The target is the ferredoxin subunit of 3-phenylpropionate/trans-cinnamate dioxygenase from Arachidicoccus.

Target sequence: MSLYKLADRLQEIRFSKNGLCSMELEGRKITLARKGDRLFAFSGTCPHAGHDLADGYLDSKNCIVCPLHNYRFSLSNGFDTSGEGYHIKIYKTKRLSDGWYVDFI

Starting minibinder sequence: GEEEREVYEELMQPEVLDYVLRVVRRKGSLSQYRENDEFFRAFGDLSDEEVERLKRKFVKELKRRLAQ

Every structure here, and every gain, loss or tie, is a computational estimate rather than a measurement.

What does replacing F with L at position 39, in the binder's fourth helix, do to the starting design? The start has no reliable docked arrangement, so F39 has no assignable contacts. The two designs are about level by the score. L39 rests against the target's Y86, but exchanging one hydrophobic side chain for another appears to add little. The start remains the current lead.

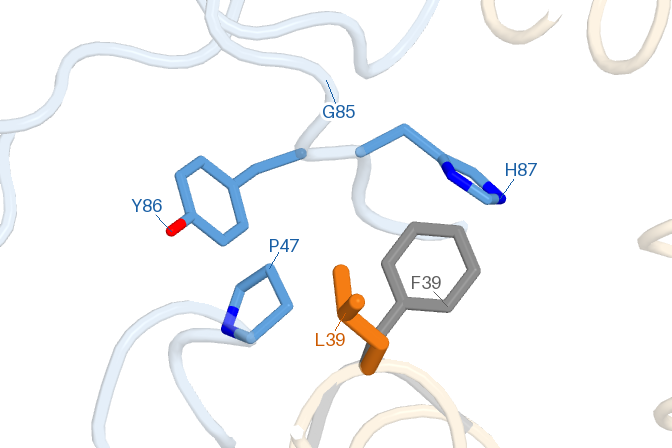
F to L at binder position 39 beside target P47, Y86 and H87, with the old side chain in gray, the new one in orange and target residues in blue. The close-ups each come from a single predicted structure, whose polar contacts are dashed; some don't hold up in repeat predictions, and the text doesn't count them.

How does E to I at position 6, in the first helix, compare? E6 likewise has no defined partner in the start. This mutant outperforms the start in silico and becomes the current lead. I6 only grazes the target's R28, which hardly explains the gain. Isoleucine may be easier to tuck against the target than a charged group that prefers water.

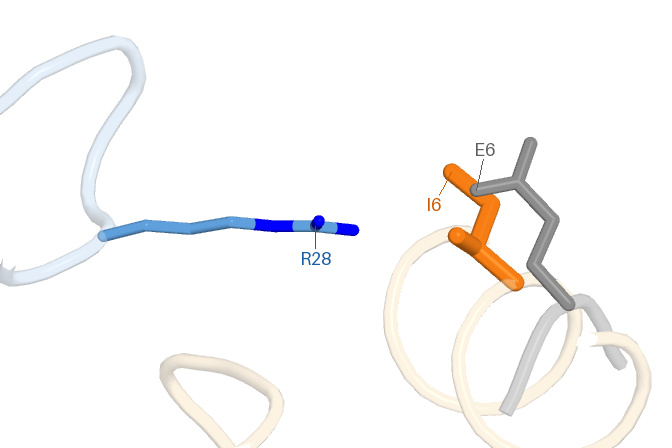
E to I at binder position 6, near target R28.

One turn along that helix, what follows from E to L at position 10? In the current lead, E10 forms a salt bridge with the target's R28 and lies against its K89. The modelled interaction gets much weaker. The mutant has no dependable placement on the target, probably because leucine offers no negative charge to these two basic neighbors.

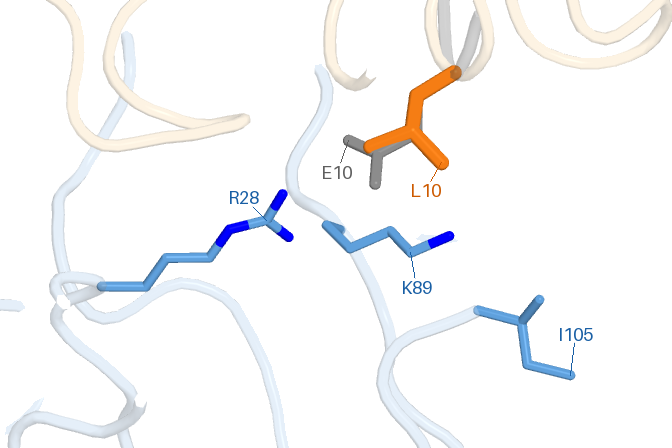
E to L at binder position 10, overlaid on the earlier design's pose, with target R28 and K89.

What if Y to I at position 19 is combined with F to L at position 39? Y19, in the second helix, lies against target F79, G83 and G85 and hydrogen bonds to D80 and the backbone of E84 and G85. F39 touches target Y86 and shares a backbone hydrogen bond with P47. The calculation strongly disfavors the pair, and no clear docking emerges. Losing the tyrosine's ring and hydroxyl is a plausible cause, but the leucine cannot be cleared, since its earlier tie came in a different background.

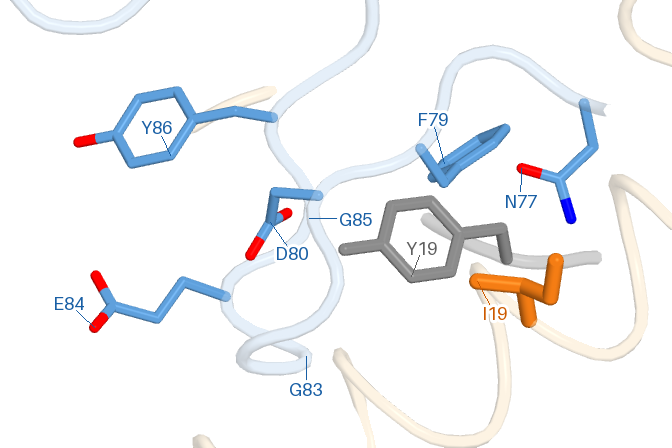
Y to I at binder position 19, with target F79, D80, G83, E84 and G85.

How does the fourth helix respond to E to L at position 38 together with A to T at position 42? E38 sits against target A49 and G50, while A42 touches T45 and P47 and hydrogen bonds through its backbone to S43. This mutant is inferior to the current lead by the score. Its position on the target is uncertain. Branched threonine might crowd the space that alanine fills, or leucine might suit its site poorly, and the two effects cannot be separated.

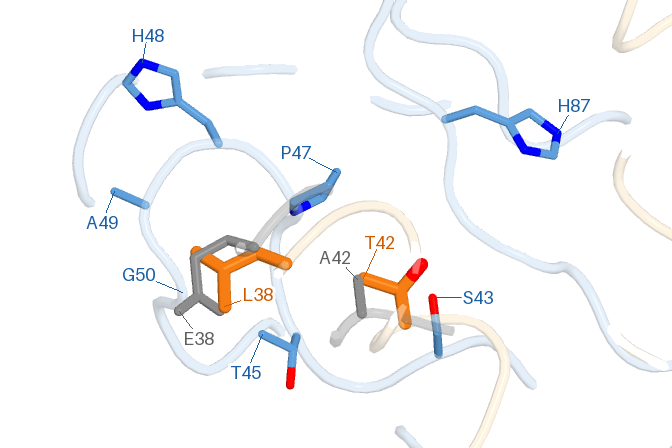
E to L at binder position 38 and A to T at position 42, with target S43, T45, P47, A49 and G50.

What is the effect of K to H at position 27, in the second helix? K27 leans on the target's E84, forming a salt bridge with its side chain and a hydrogen bond to its backbone. The replacement is predicted to destabilize the complex severely. No convincing arrangement remains. Histidine is shorter and mostly uncharged at neutral pH, so it likely lacks both the reach and the charge that E84 calls for.

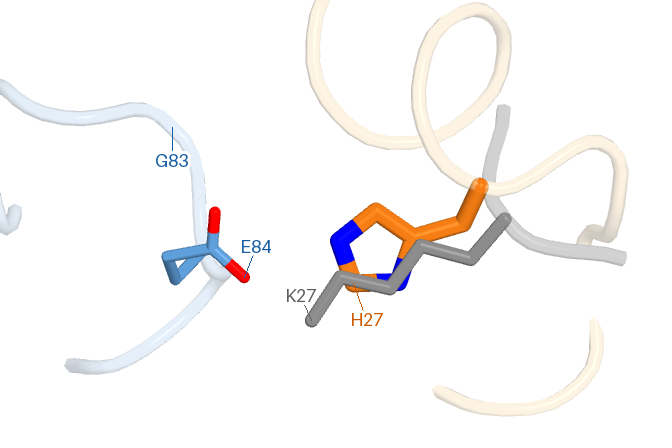
K to H at binder position 27, with target G83 and E84.

What about Y to Q at position 19 alone? Y19 is the residue that covers target F79, G83 and G85 while hydrogen bonding to D80 and the nearby backbone. The mutant underperforms in silico, and its docking is unresolved. Glutamine can hydrogen bond but has no ring, and isoleucine has neither feature. This loop seems to want a flat surface and a polar tip on the same side chain.

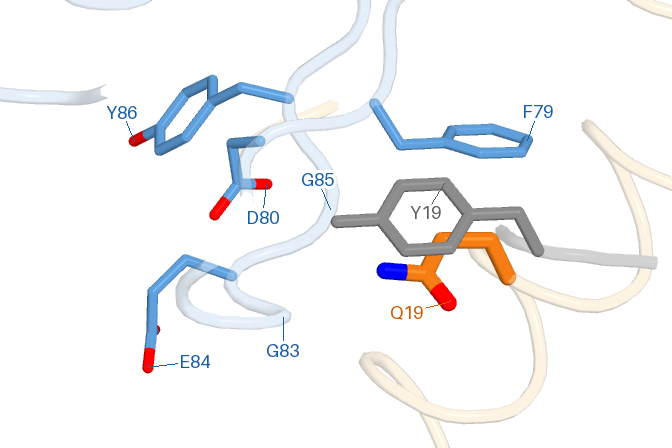
Y to Q at binder position 19, with target F79, D80, G83, E84 and G85.

Where do I to M at position 6 and E to Q at position 38 leave the design? I6 brushes target R28, and E38 lies against target A49 and G50. The modelled interaction is essentially unchanged, so the current lead stays. M6 rests more fully on R28, and Q38 adds target P47 to the glutamate's contacts. Extra contact evidently need not bring a gain. Unless the replacements offset each other, the charge at binder position 38 matters little.

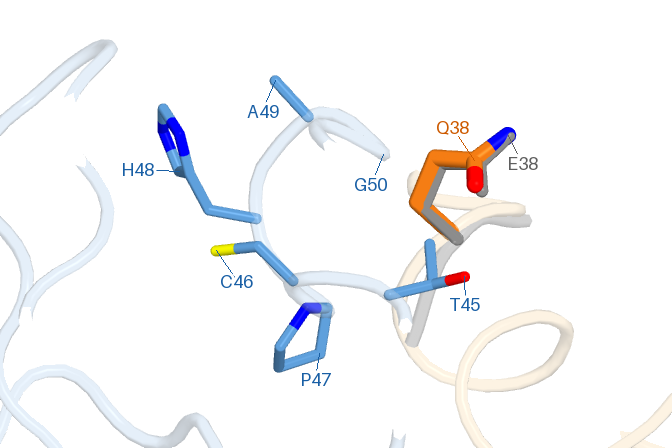
E to Q at binder position 38, with target P47, A49 and G50.

How does E to W at position 15 fare? E15, in the second helix, lies against the target's F79. The mutant is far inferior by the score and has no well-defined binding mode. Pairing two aromatic rings might seem attractive, but the bulky indole may not fit beside F79, which binder Y19 also touches. The contacts do not settle the cause.

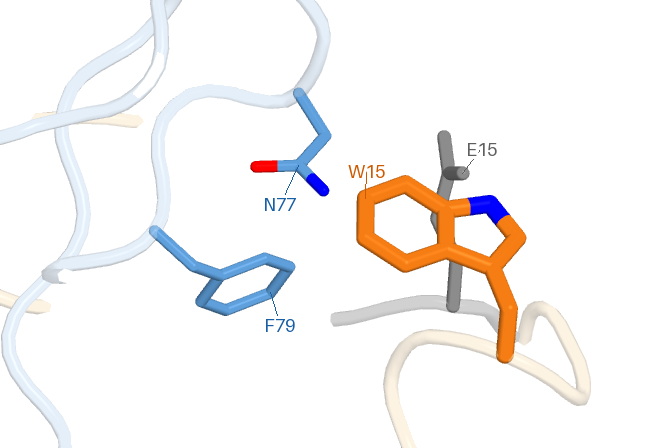
E to W at binder position 15, with target N77 and F79.

What comes of F to M at position 43, in the fourth helix? F43 presses against target H87 and K89. The calculation strongly favors this mutant, which becomes the current lead. M43 makes only light contact with target S43, H87, K89 and Y91, but other binder residues adjust. E10 gives up its salt bridge to target R28 and gains a hydrogen bond to H87, while V16 reaches target F79 and D45 reaches target G27. A slimmer, more flexible side chain may let the whole binder seat better.

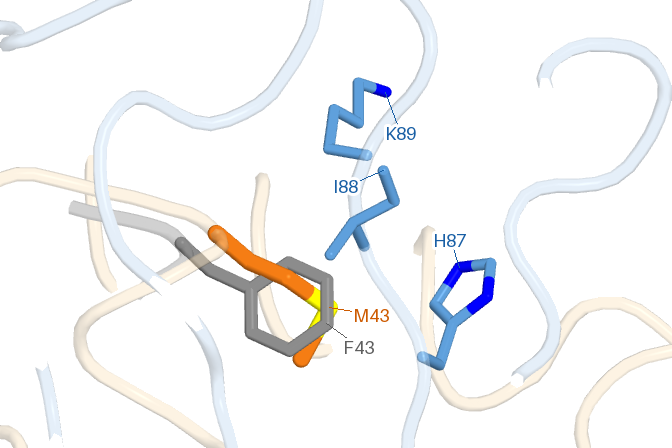
F to M at binder position 43, with target H87, I88 and K89.

With I6 and M43 in place, what does F to I at position 39 do? F39 touches target Y86 and makes a backbone hydrogen bond with P47. The modelled interaction weakens sharply. I39 keeps both contacts, so the cause seems to lie elsewhere. Binder E10 loses its hydrogen bond to target H87 and its packing on K89, and V16 leaves target F79, although A42 gains target T45. Unlike phenylalanine and leucine, isoleucine branches right next to the backbone, which may shift how the helix sits.

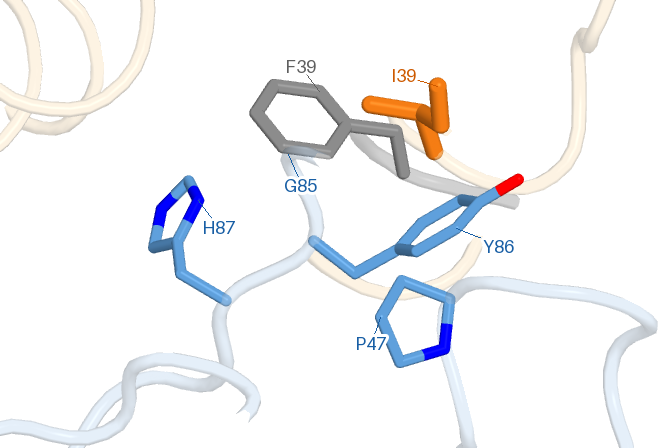
F to I at binder position 39, with target P47, Y86 and H87.

What results from E to D at position 3 along with D to N at position 45? E3, in the first helix, forms a salt bridge with target R28, and the loop residue D45 touches target G27. Together the replacements are predicted to stabilize the complex, and the current lead now carries both. D3 keeps the salt bridge and also nestles against R28, while N45 touches both G27 and R28. Binder M43 now rests on target K89 and makes a backbone hydrogen bond to Y91. A snugger fit around R28 may be responsible, though neither replacement can be credited alone.

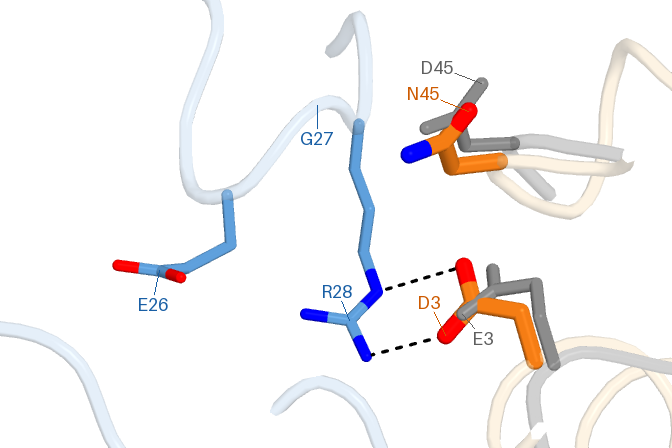
E to D at binder position 3 and D to N at position 45, with target E26, G27 and R28.

What happens with Y to M at position 33, in the third helix? Y33 lies against target G85 and hydrogen bonds to its backbone. The mutant underperforms badly in silico, with no trustworthy placement. Glycine leaves its backbone exposed to a flat ring and a hydroxyl, and methionine probably suffers for supplying neither.

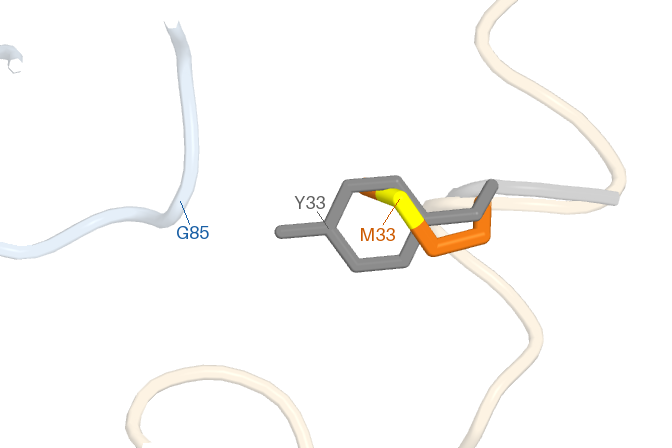
Y to M at binder position 33, overlaid on the earlier design's pose, with target G85.

How does E to M at position 10 compare with the current lead? E10 now lies against target H87 and K89, hydrogen bonding to the first and forming a salt bridge with the second. A large destabilization is predicted, and the docking becomes uncertain. Methionine has similar length but no carboxylate. Taken with the leucine result, this suggests that hydrophobic contact cannot substitute for these polar bonds.

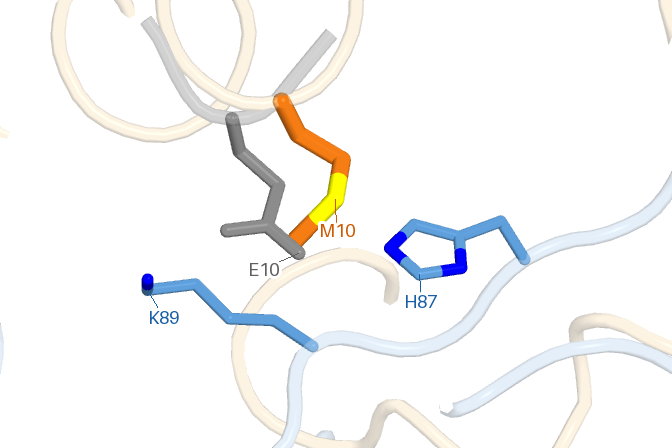
E to M at binder position 10, overlaid on the earlier design's pose, with target H87 and K89.

What does the charge reversal R to E at position 26 do? R26, in the second helix, forms a salt bridge with target E84 and a hydrogen bond to the backbone of G83. The calculation shows no real preference, and the current lead keeps R26. E26 in the binder makes no lasting contact with the target. The arginine's bonds thus appear dispensable, perhaps because binder K27 also pairs with E84.

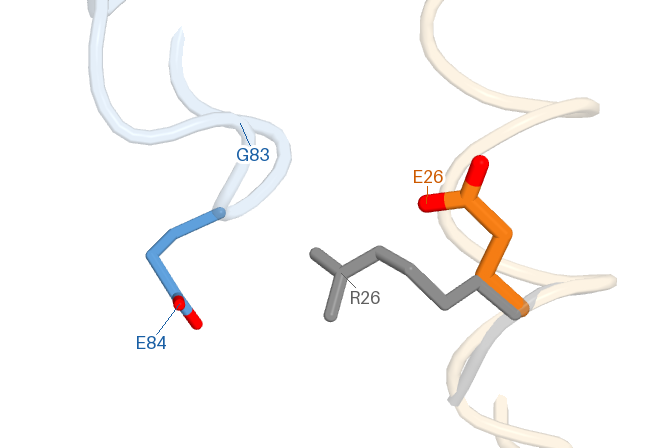
R to E at binder position 26, with target G83 and E84.

What is the result of two shorter side chains, E to D at position 10 and A to G at position 42? E10 engages target H87 and K89, while A42 touches target P47 and makes a backbone hydrogen bond to S43. The mutant is markedly inferior by the score. D10 keeps the K89 salt bridge but loses H87, and G42 keeps its hydrogen bond but loses P47. Binder V16 also parts from target H87, and M43 loses its packing on K89 and its bond to Y91. Aspartate may be too short, and glycine may loosen the helix, so either or both could be at fault.

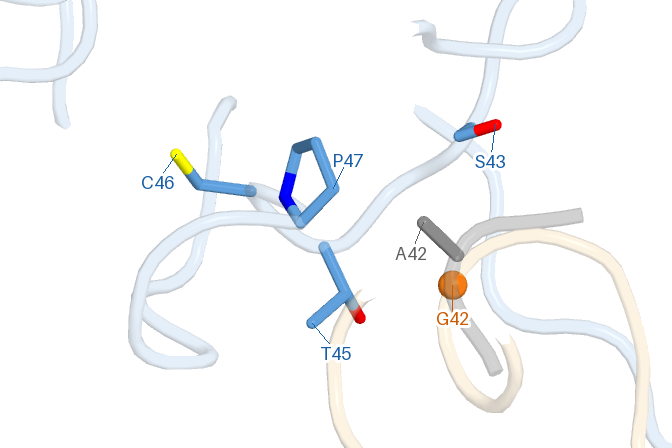
A to G at binder position 42, with target S43, T45 and P47.

And what of R to N at position 26? R26 again starts out bonded to target E84 and the backbone of G83. The calculation disfavors this mutant heavily and finds no reliable docking. The lost contacts do not explain this, since glutamate gives them up at little cost. Asparagine is a poorer helix former than either arginine or glutamate, so it may unsettle the helix that carries Y19 and K27.

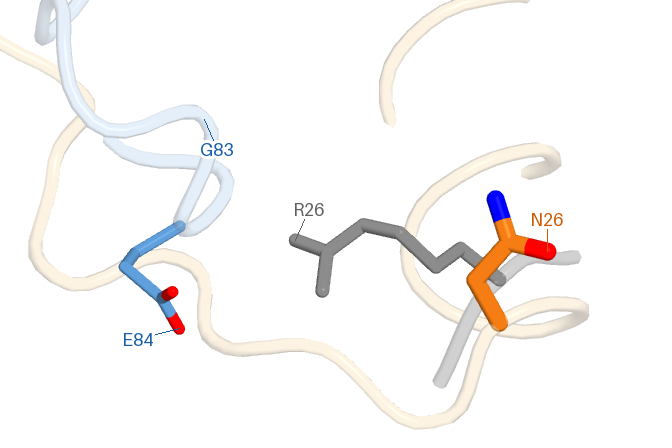
R to N at binder position 26, overlaid on the earlier design's pose, with target G83 and E84.

The best design overall carries E to D at position 3, E to I at position 6, F to M at position 43 and D to N at position 45. It is far superior to the start by the score, and its predicted interface is well defined.

Final sequence: GEDERIVYEELMQPEVLDYVLRVVRRKGSLSQYRENDEFFRAMGNLSDEEVERLKRKFVKELKRRLAQ

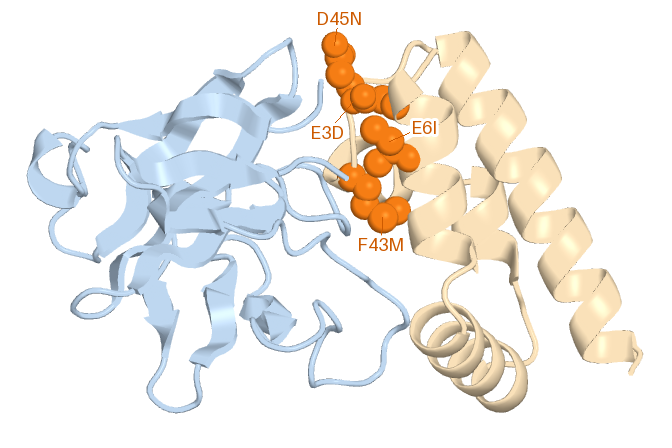
The whole final complex, with the target in pale blue, the binder in pale orange and the side chains that differ from the start as orange spheres.

The predictions favor a binder that grips the target's loop from F79 to K89. Tyrosines at binder positions 19 and 33 lay rings against its glycines and hydrogen bond to its backbone. Lysine at position 27 pairs with target E84, glutamate at position 10 spans target H87 and K89, and V16 adds contact with F79 and H87. In the fourth helix, the favored set is phenylalanine at 39 against target Y86 and H87, a small alanine at 42 against P47, and flexible methionine at 43 against K89. Binder D3 and N45 are favored as a pair around target R28, with a hydrophobic residue at position 6, where isoleucine ends up touching target I105.

The calculations argue against removing either tyrosine, the acid at 10 or the lysine at 27. They also disfavor tryptophan at 15, isoleucine at 39 and phenylalanine at 43. Binder position 38 seems to accept glutamate or glutamine, while position 26 tolerates either charge but not asparagine.